# Interface swaps in a minibinder against N-acetylglutamate synthase

Target, a GNAT-family N-acetylglutamate synthase from Hyphomicrobiales: MPDSIVLRQAAASDRDALVAMQRAAYEPNRTIIGGTPTPLSWDYDAVLDEWEVWLAEDEAGLCGALILEARPDELYIQSVAVAPAAKGRGVGNRLLAYDERRALQTSRDRLTLTANALMTFNIDWYGRKGFVVYEIEMIGQRRRVHMAKALHASALPPP

Starting minibinder, 73 residues: MSKAEEIEKLIEELQEIADKLNDDTIRKAVEYLREKLEEADEEDLERLLRHVKIMKEILEQMAEILEEKKKKK

Predicted complex (target, then binder):
Amino acid sequence: MPDSIVLRQAAASDRDALVAMQRAAYEPNRTIIGGTPTPLSWDYDAVLDEWEVWLAEDEAGLCGALILEARPDELYIQSVAVAPAAKGRGVGNRLLAYDERRALQTSRDRLTLTANALMTFNIDWYGRKGFVVYEIEMIGQRRRVHMAKALHASALPPP
Amino acid sequence: MSKAEEIEKLIEELQEIADKLNDDTIRKAVEYLREKLEEADEEDLERLLRHVKIMKEILEQMAEILEEKKKKK
Repeated sequence: MPDSIVLRQAAASDRDALVAMQRAAYEPNRTIIGGTPTPLSWDYDAVLDEWEVWLAEDEAGLCGALILEARPDELYIQSVAVAPAAKGRGVGNRLLAYDERRALQTSRDRLTLTANALMTFNIDWYGRKGFVVYEIEMIGQRRRVHMAKALHASALPPP
Repeated sequence: MSKAEEIEKLIEELQEIADKLNDDTIRKAVEYLREKLEEADEEDLERLLRHVKIMKEILEQMAEILEEKKKKK
């Protein structure tokens, strides 16, 4: 695993690179969910203005992105994306670990997200990282799985 | 039963649930999993098995939700 992965906050000048990476990361999901993945429908000027965007970079360039929406008691994960060429190098794990630190730094008790019910590969990954399903939402043709990870584990006493 | 055979059996169960839900997007997702099984090498099968089991759990919960809605009619 390369030790040179560095996270930095995105600036407006990063928009085109972010869009290109998000498109590459999410386009394969279109077949699985039978429609446009939500991040491919976003206005990225608004994303960069309204949400917290962190970029993961290595020697080859942009390898991942973490897009977060702060809510009163939770930090909502809008997107965790890994560039296709960087898959299998632990970039997603690094982004989630940073996500946990951001939630604690901003006094939030939990991480939350919504996944399309058909993205079972992602649901498996989040489950192995400690997220649990707490609601399945069926509205029209939309099938959403709501997951949460409580961040109180750092307060557990040692055995 | 081989891991591939176990996955095939689970995919057949998913097809039955997709038909019960009568949802074309779910039917397409089941076909996508079938295609992934055909493309899978031995290294992929453990991951695919986990993912198919997760899909089954989710679809079963969706079927329960649908049945509860029918009872309210």

The site combined a helical stretch of the target (T120, F121, I123, D124, R128), a mostly hydrophobic strand surface (I136, M138, R143, V145) and an edge around I33, G34 and L118. The starting binder laid helix 3 across the helical stretch and the strands, while its loop residue D23 paired with target R143.

Every complex described here was a computer model, and every outcome was predicted from those models rather than measured. Each mutant was compared with the parent, meaning the best design at that point.

## Helix 3 and the D23 loop

R50Y/I54Q/M55V changed the part of helix 3 facing the target's helical stretch. Binder R50 had formed a salt bridge with target D124, close to the like-charged R128, while I54 had rested against target T120, I123 and D124, and M55 against T120. The mutant was a far poorer predicted binder and could not be placed reliably on the target. Losing the charge pair and putting a polar amide at a packing position may both have hurt.

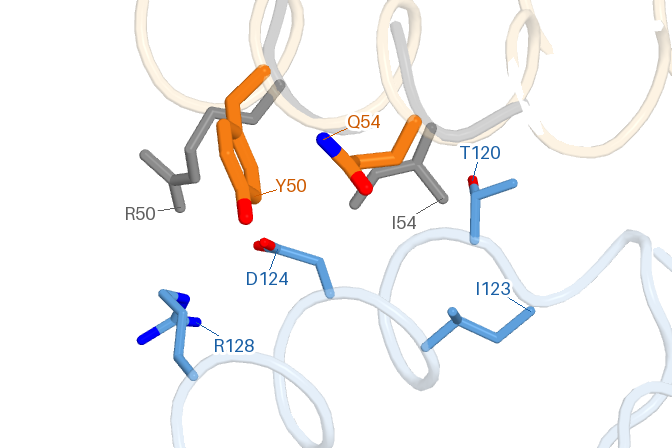
R50Y and I54Q overlaid on the parent's pose, with old side chains in gray, new ones in orange, and target T120, I123, D124 and R128 in blue. Dashes in these pictures mark polar contacts in a single prediction; the text counts only contacts that most of the models share.

Q61Y put an aromatic ring in place of a glutamine that lay against target I136. Predicted binding was about the same, and the parent was kept. The tyrosine also met I136, and binder R50 picked up contact with target R128, neither to any evident benefit.

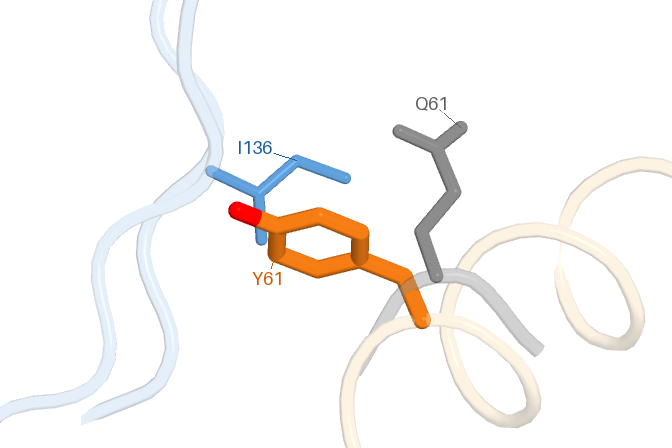
Q61Y beside target I136.

M62F replaced a flexible methionine that touched target M138 and R143. The result was an equally good predicted binder, or nearly so, and was not carried forward. The ring kept those neighbors and also reached target A117, I136 and E137, so touching more of the surface was not in itself an advantage.

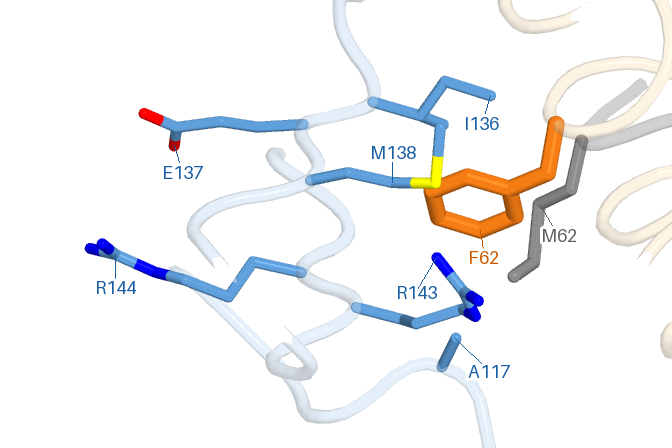
M62F among target A117, I136, E137, M138 and R143.

I26K/M62I/K69D altered the same methionine along with two peripheral binder residues: I26 in helix 2 had grazed target L118 and R143, and K69 had grazed M138. This was a much poorer predicted binder, with no dependable bound arrangement. A lysine near target R143 might have been repelled, though the swaps could not be judged separately.

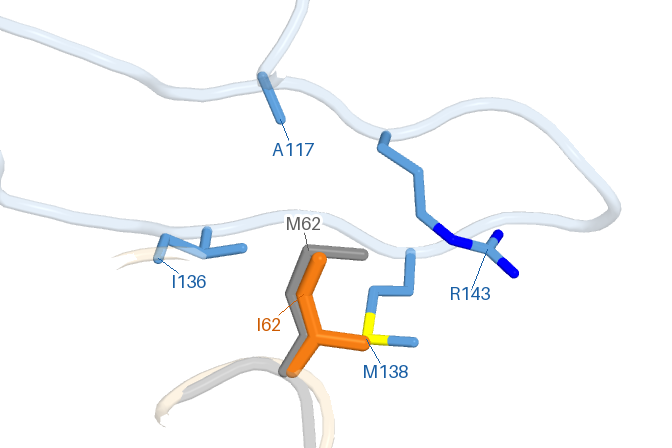
M62I overlaid on the parent's pose, with target A117, I136, M138 and R143.

D23P/T25S/A29G covered the binder's loop and the start of helix 2. D23 had made the salt bridge to target R143, T25 had brushed target I33, G34 and L118, and A29 had brushed L118. A far poorer predicted binder resulted, and its position on the target was uncertain. Proline could not supply the charge, and glycine may also have loosened the helix.

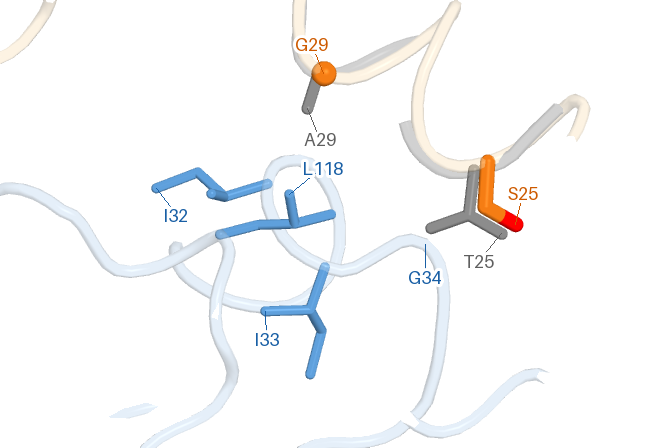
T25S and A29G overlaid on the parent's pose, near target I32, I33, G34 and L118.

I54Y/M55I/I58R changed the middle of helix 3, where I54 had met target T120, I123 and D124, M55 had met T120, and I58 had met I136 and V145. The mutant was a poorer predicted binder and lacked a trustworthy pose. A charged arginine facing hydrophobic strand residues was one plausible cause, and crowding by the tyrosine another.

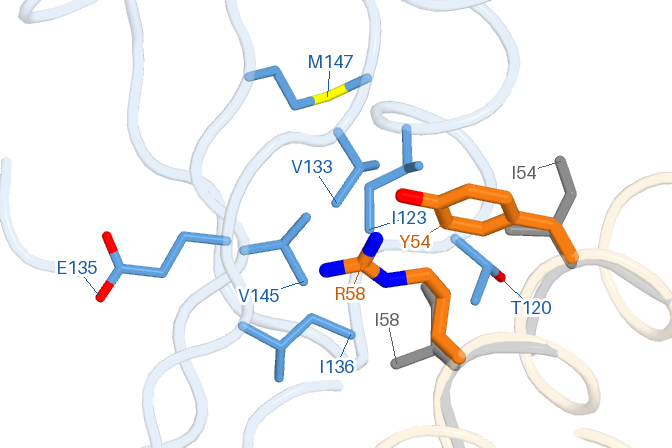
I54Y and I58R overlaid on the parent's pose, with target T120, I123, I136 and V145.

D23T changed only the aspartate that paired with target R143. That alone made a far poorer predicted binder, with no well-defined placement. Threonine is polar but uncharged, which suggested that the salt bridge was an important anchor, although the aspartate may also have shaped the binder's loop.

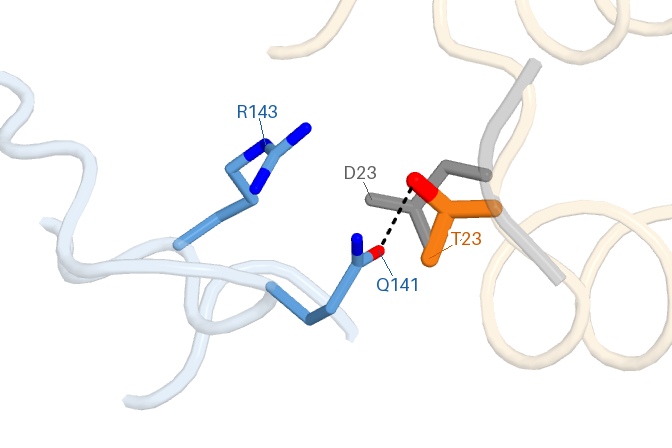
D23T near target Q141 and R143.

I65P replaced an isoleucine that sat against target I136 and M138 late in helix 3. It gave a poorer predicted binder whose contacts could not be assigned reliably. Proline lacks the backbone NH needed for helical hydrogen bonding, so it probably distorted this part of the helix.

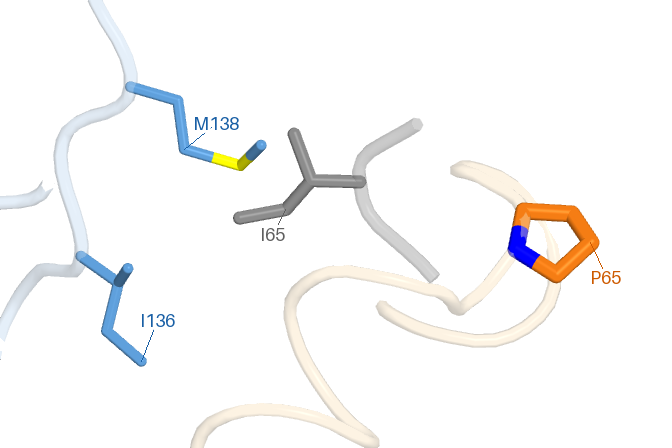
I65P overlaid on the parent's pose, beside target I136 and M138.

D23E/R50I/H51Y altered the binder's salt-bridge partners for target R143 and D124, along with H51, which had touched target F121 and hydrogen-bonded to D124. The mutant was a much poorer predicted binder, and no convincing complex emerged. Isoleucine could not pair with D124, glutamate may have carried its charge too far out, and tyrosine may have been too bulky. The starting design remained the parent.

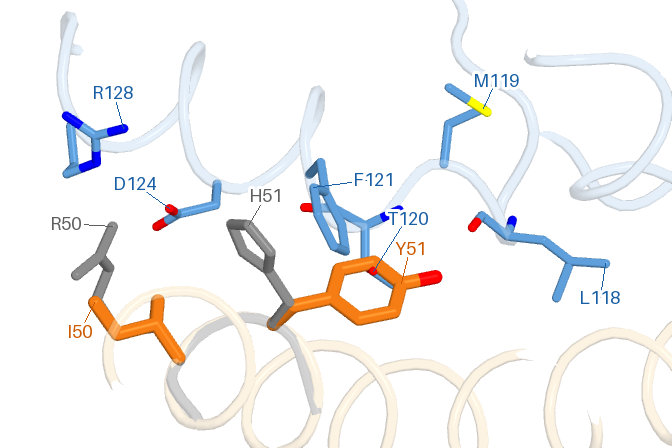
H51Y and R50I overlaid on the parent's pose, with target T120, F121, D124 and R128.

## The edge near target I32 and the strand at I136

T25Q lengthened a helix 2 residue that had only just reached target I33, G34 and L118. The mutant was a better predicted binder and became the parent. Glutamine settled against those residues and hydrogen-bonded to the backbone of target T31 and I32. Its extra reach probably let the amide find backbone groups too distant for threonine.

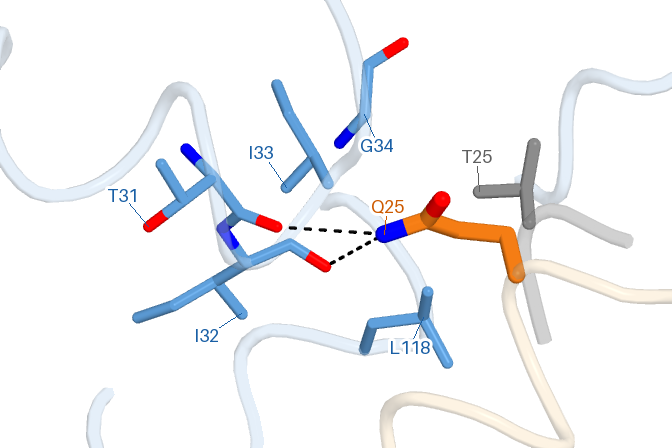
T25Q with target T31, I32, I33, G34 and L118.

Q61Y was tried again, now alongside Q25, replacing the glutamine that lay against target I136. This time it made a poorer predicted binder and was dropped. The tyrosine still met I136, and binder M62 gained contact with it too, so the contacts did not explain the decline.

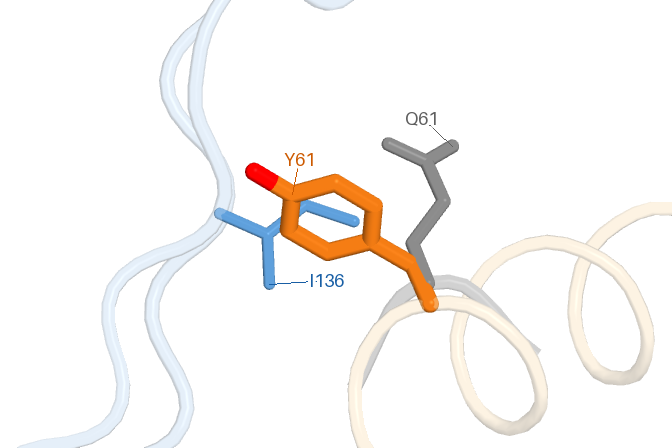
Q61Y next to target I136.

## Around target F121

H51V put a small hydrophobic side chain in place of a histidine that, in this parent, touched target T120, F121 and D124 and hydrogen-bonded to D124. A far better predicted binder resulted, and the swap was carried forward with T25Q. Valine kept the same neighbors without the hydrogen bond. Binder Y32, L33 and R47 all came into contact with target F121, while binder I58 lost touch with target I123 and V145. The smaller residue probably let helices 2 and 3 close around the F121 ring, and that enclosure seemed to outweigh what was lost.

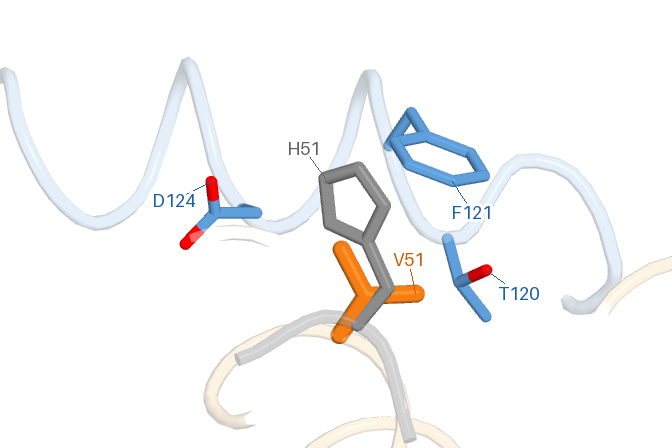
H51V with target T120, F121 and D124.

L48I/I54G/M55R changed nearby helix 3 positions. L48 had leaned on target F121, I54 on I123 and D124, and M55 on T120. The mutant was a far poorer predicted binder with no reliable pose, so the parent stood. Glycine removed a packing side chain and may have weakened the helix, while arginine may have brought a charge into a closely packed area.

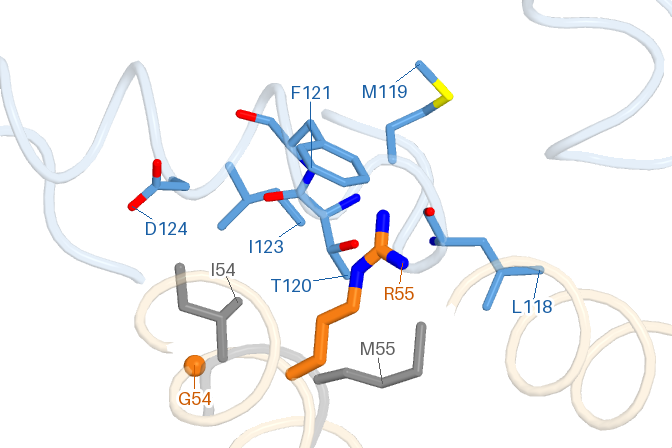
M55R and I54G overlaid on the parent's pose, with target T120, F121, I123 and D124.

## Helix 2 and the strand surface at target M138

E6K/K28N/M62I spanned all three binder helices. Neither E6 nor K28 had made lasting contact with the target, whereas M62 had lain against target M138 and R143. The combination was a better predicted binder, and all three swaps entered the parent.

Binder K6 still made no consistent contact, and I62 kept the methionine's partners. N28 now hydrogen-bonded to the backbone of target T31 and I32, while binder Q25 gave up those bonds and its contact with target I33. Asparagine may have been better placed for that role, or isoleucine may have fitted more snugly, but no swap was isolated. The presence of M62I here also hinted that I26K or K69D lay behind the earlier decline of I26K/M62I/K69D, though the parents differed.

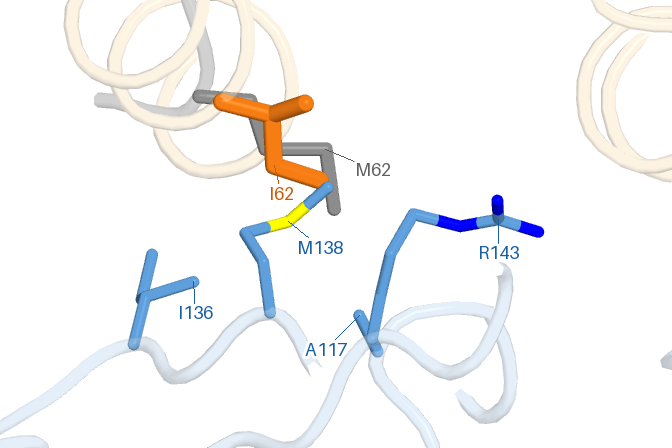
M62I among target A117, I136, M138 and R143.

I62Y replaced the new isoleucine, which touched target M138 and R143. The mutant was a poorer predicted binder and was not kept. Tyrosine held on to M138 but lost R143. Because phenylalanine had been tolerated here in the starting design, the hydroxyl or the changed surroundings seemed a likelier cause than the ring alone.

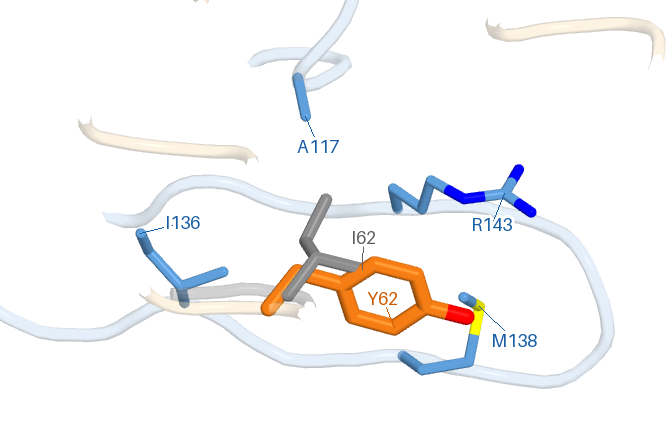
I62Y with target A117, I136, M138 and R143.

## The ends of the helix 3 contact face

I65A trimmed the side chain resting on target I136 and M138. It was neither a clearly better nor a clearly poorer predicted binder, and the parent kept I65. Alanine retained only the M138 contact. Taken with the proline result, this suggested that an intact helix mattered more here than side-chain bulk.

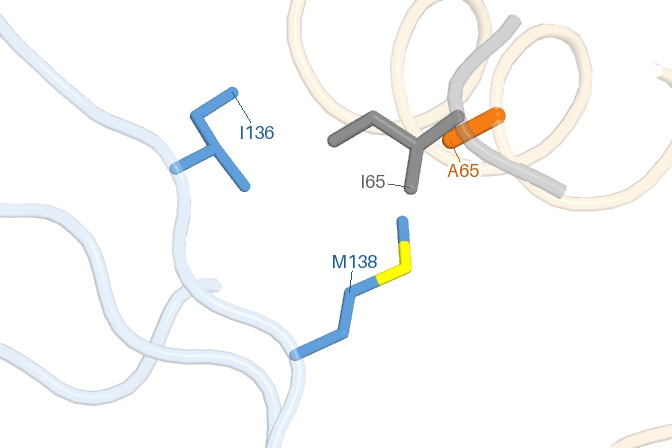
I65A beside target I136 and M138.

L48M exchanged a leucine against target F121 for an unbranched side chain of similar size. Predicted binding was essentially unchanged, and leucine stayed. The methionine only skimmed F121, so the other binder residues around that ring were probably sufficient.

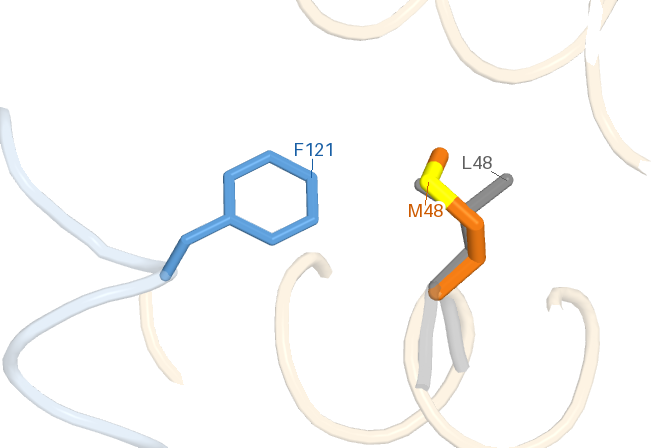
L48M beside target F121.

## The whole interface

The best design carried E6K/T25Q/K28N/H51V/M62I and was a far better predicted binder than the start, with a confidently modeled interface.

Final sequence: MSKAEKIEKLIEELQEIADKLNDDQIRNAVEYLREKLEEADEEDLERLLRVVKIMKEILEQIAEILEEKKKKK

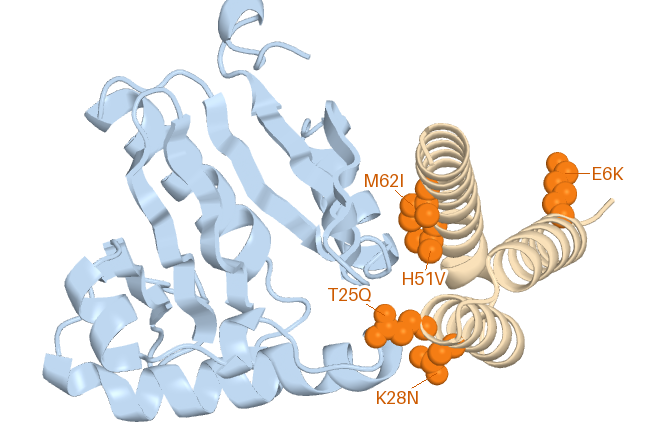
The final complex, with the target in pale blue, the binder in pale orange and the side chains changed by E6K/T25Q/K28N/H51V/M62I as orange spheres.

The predictions favored a small hydrophobic residue at binder position 51, with binder Y32, L33, R47 and L48 gathered around target F121. They also favored aspartate at 23 opposite target R143, and an amide side chain at 25 or 28 within reach of the backbone of target T31 and I32. Along helix 3, the preferred design kept R50 paired with target D124 and aliphatic or methionine side chains at 54, 55, 58 and 62, facing target T120, I123, I136 and M138. The evidence for 50, 54, 55 and 58 came only from combined swaps.

Binder position 65 tolerated alanine and 48 tolerated methionine, while aromatic rings at 61 or 62 brought no predicted gain and sometimes a loss. The predictions disfavored replacing D23, putting proline into helix 3, and combinations that brought polar residues, charges or glycine into that helix's hydrophobic face.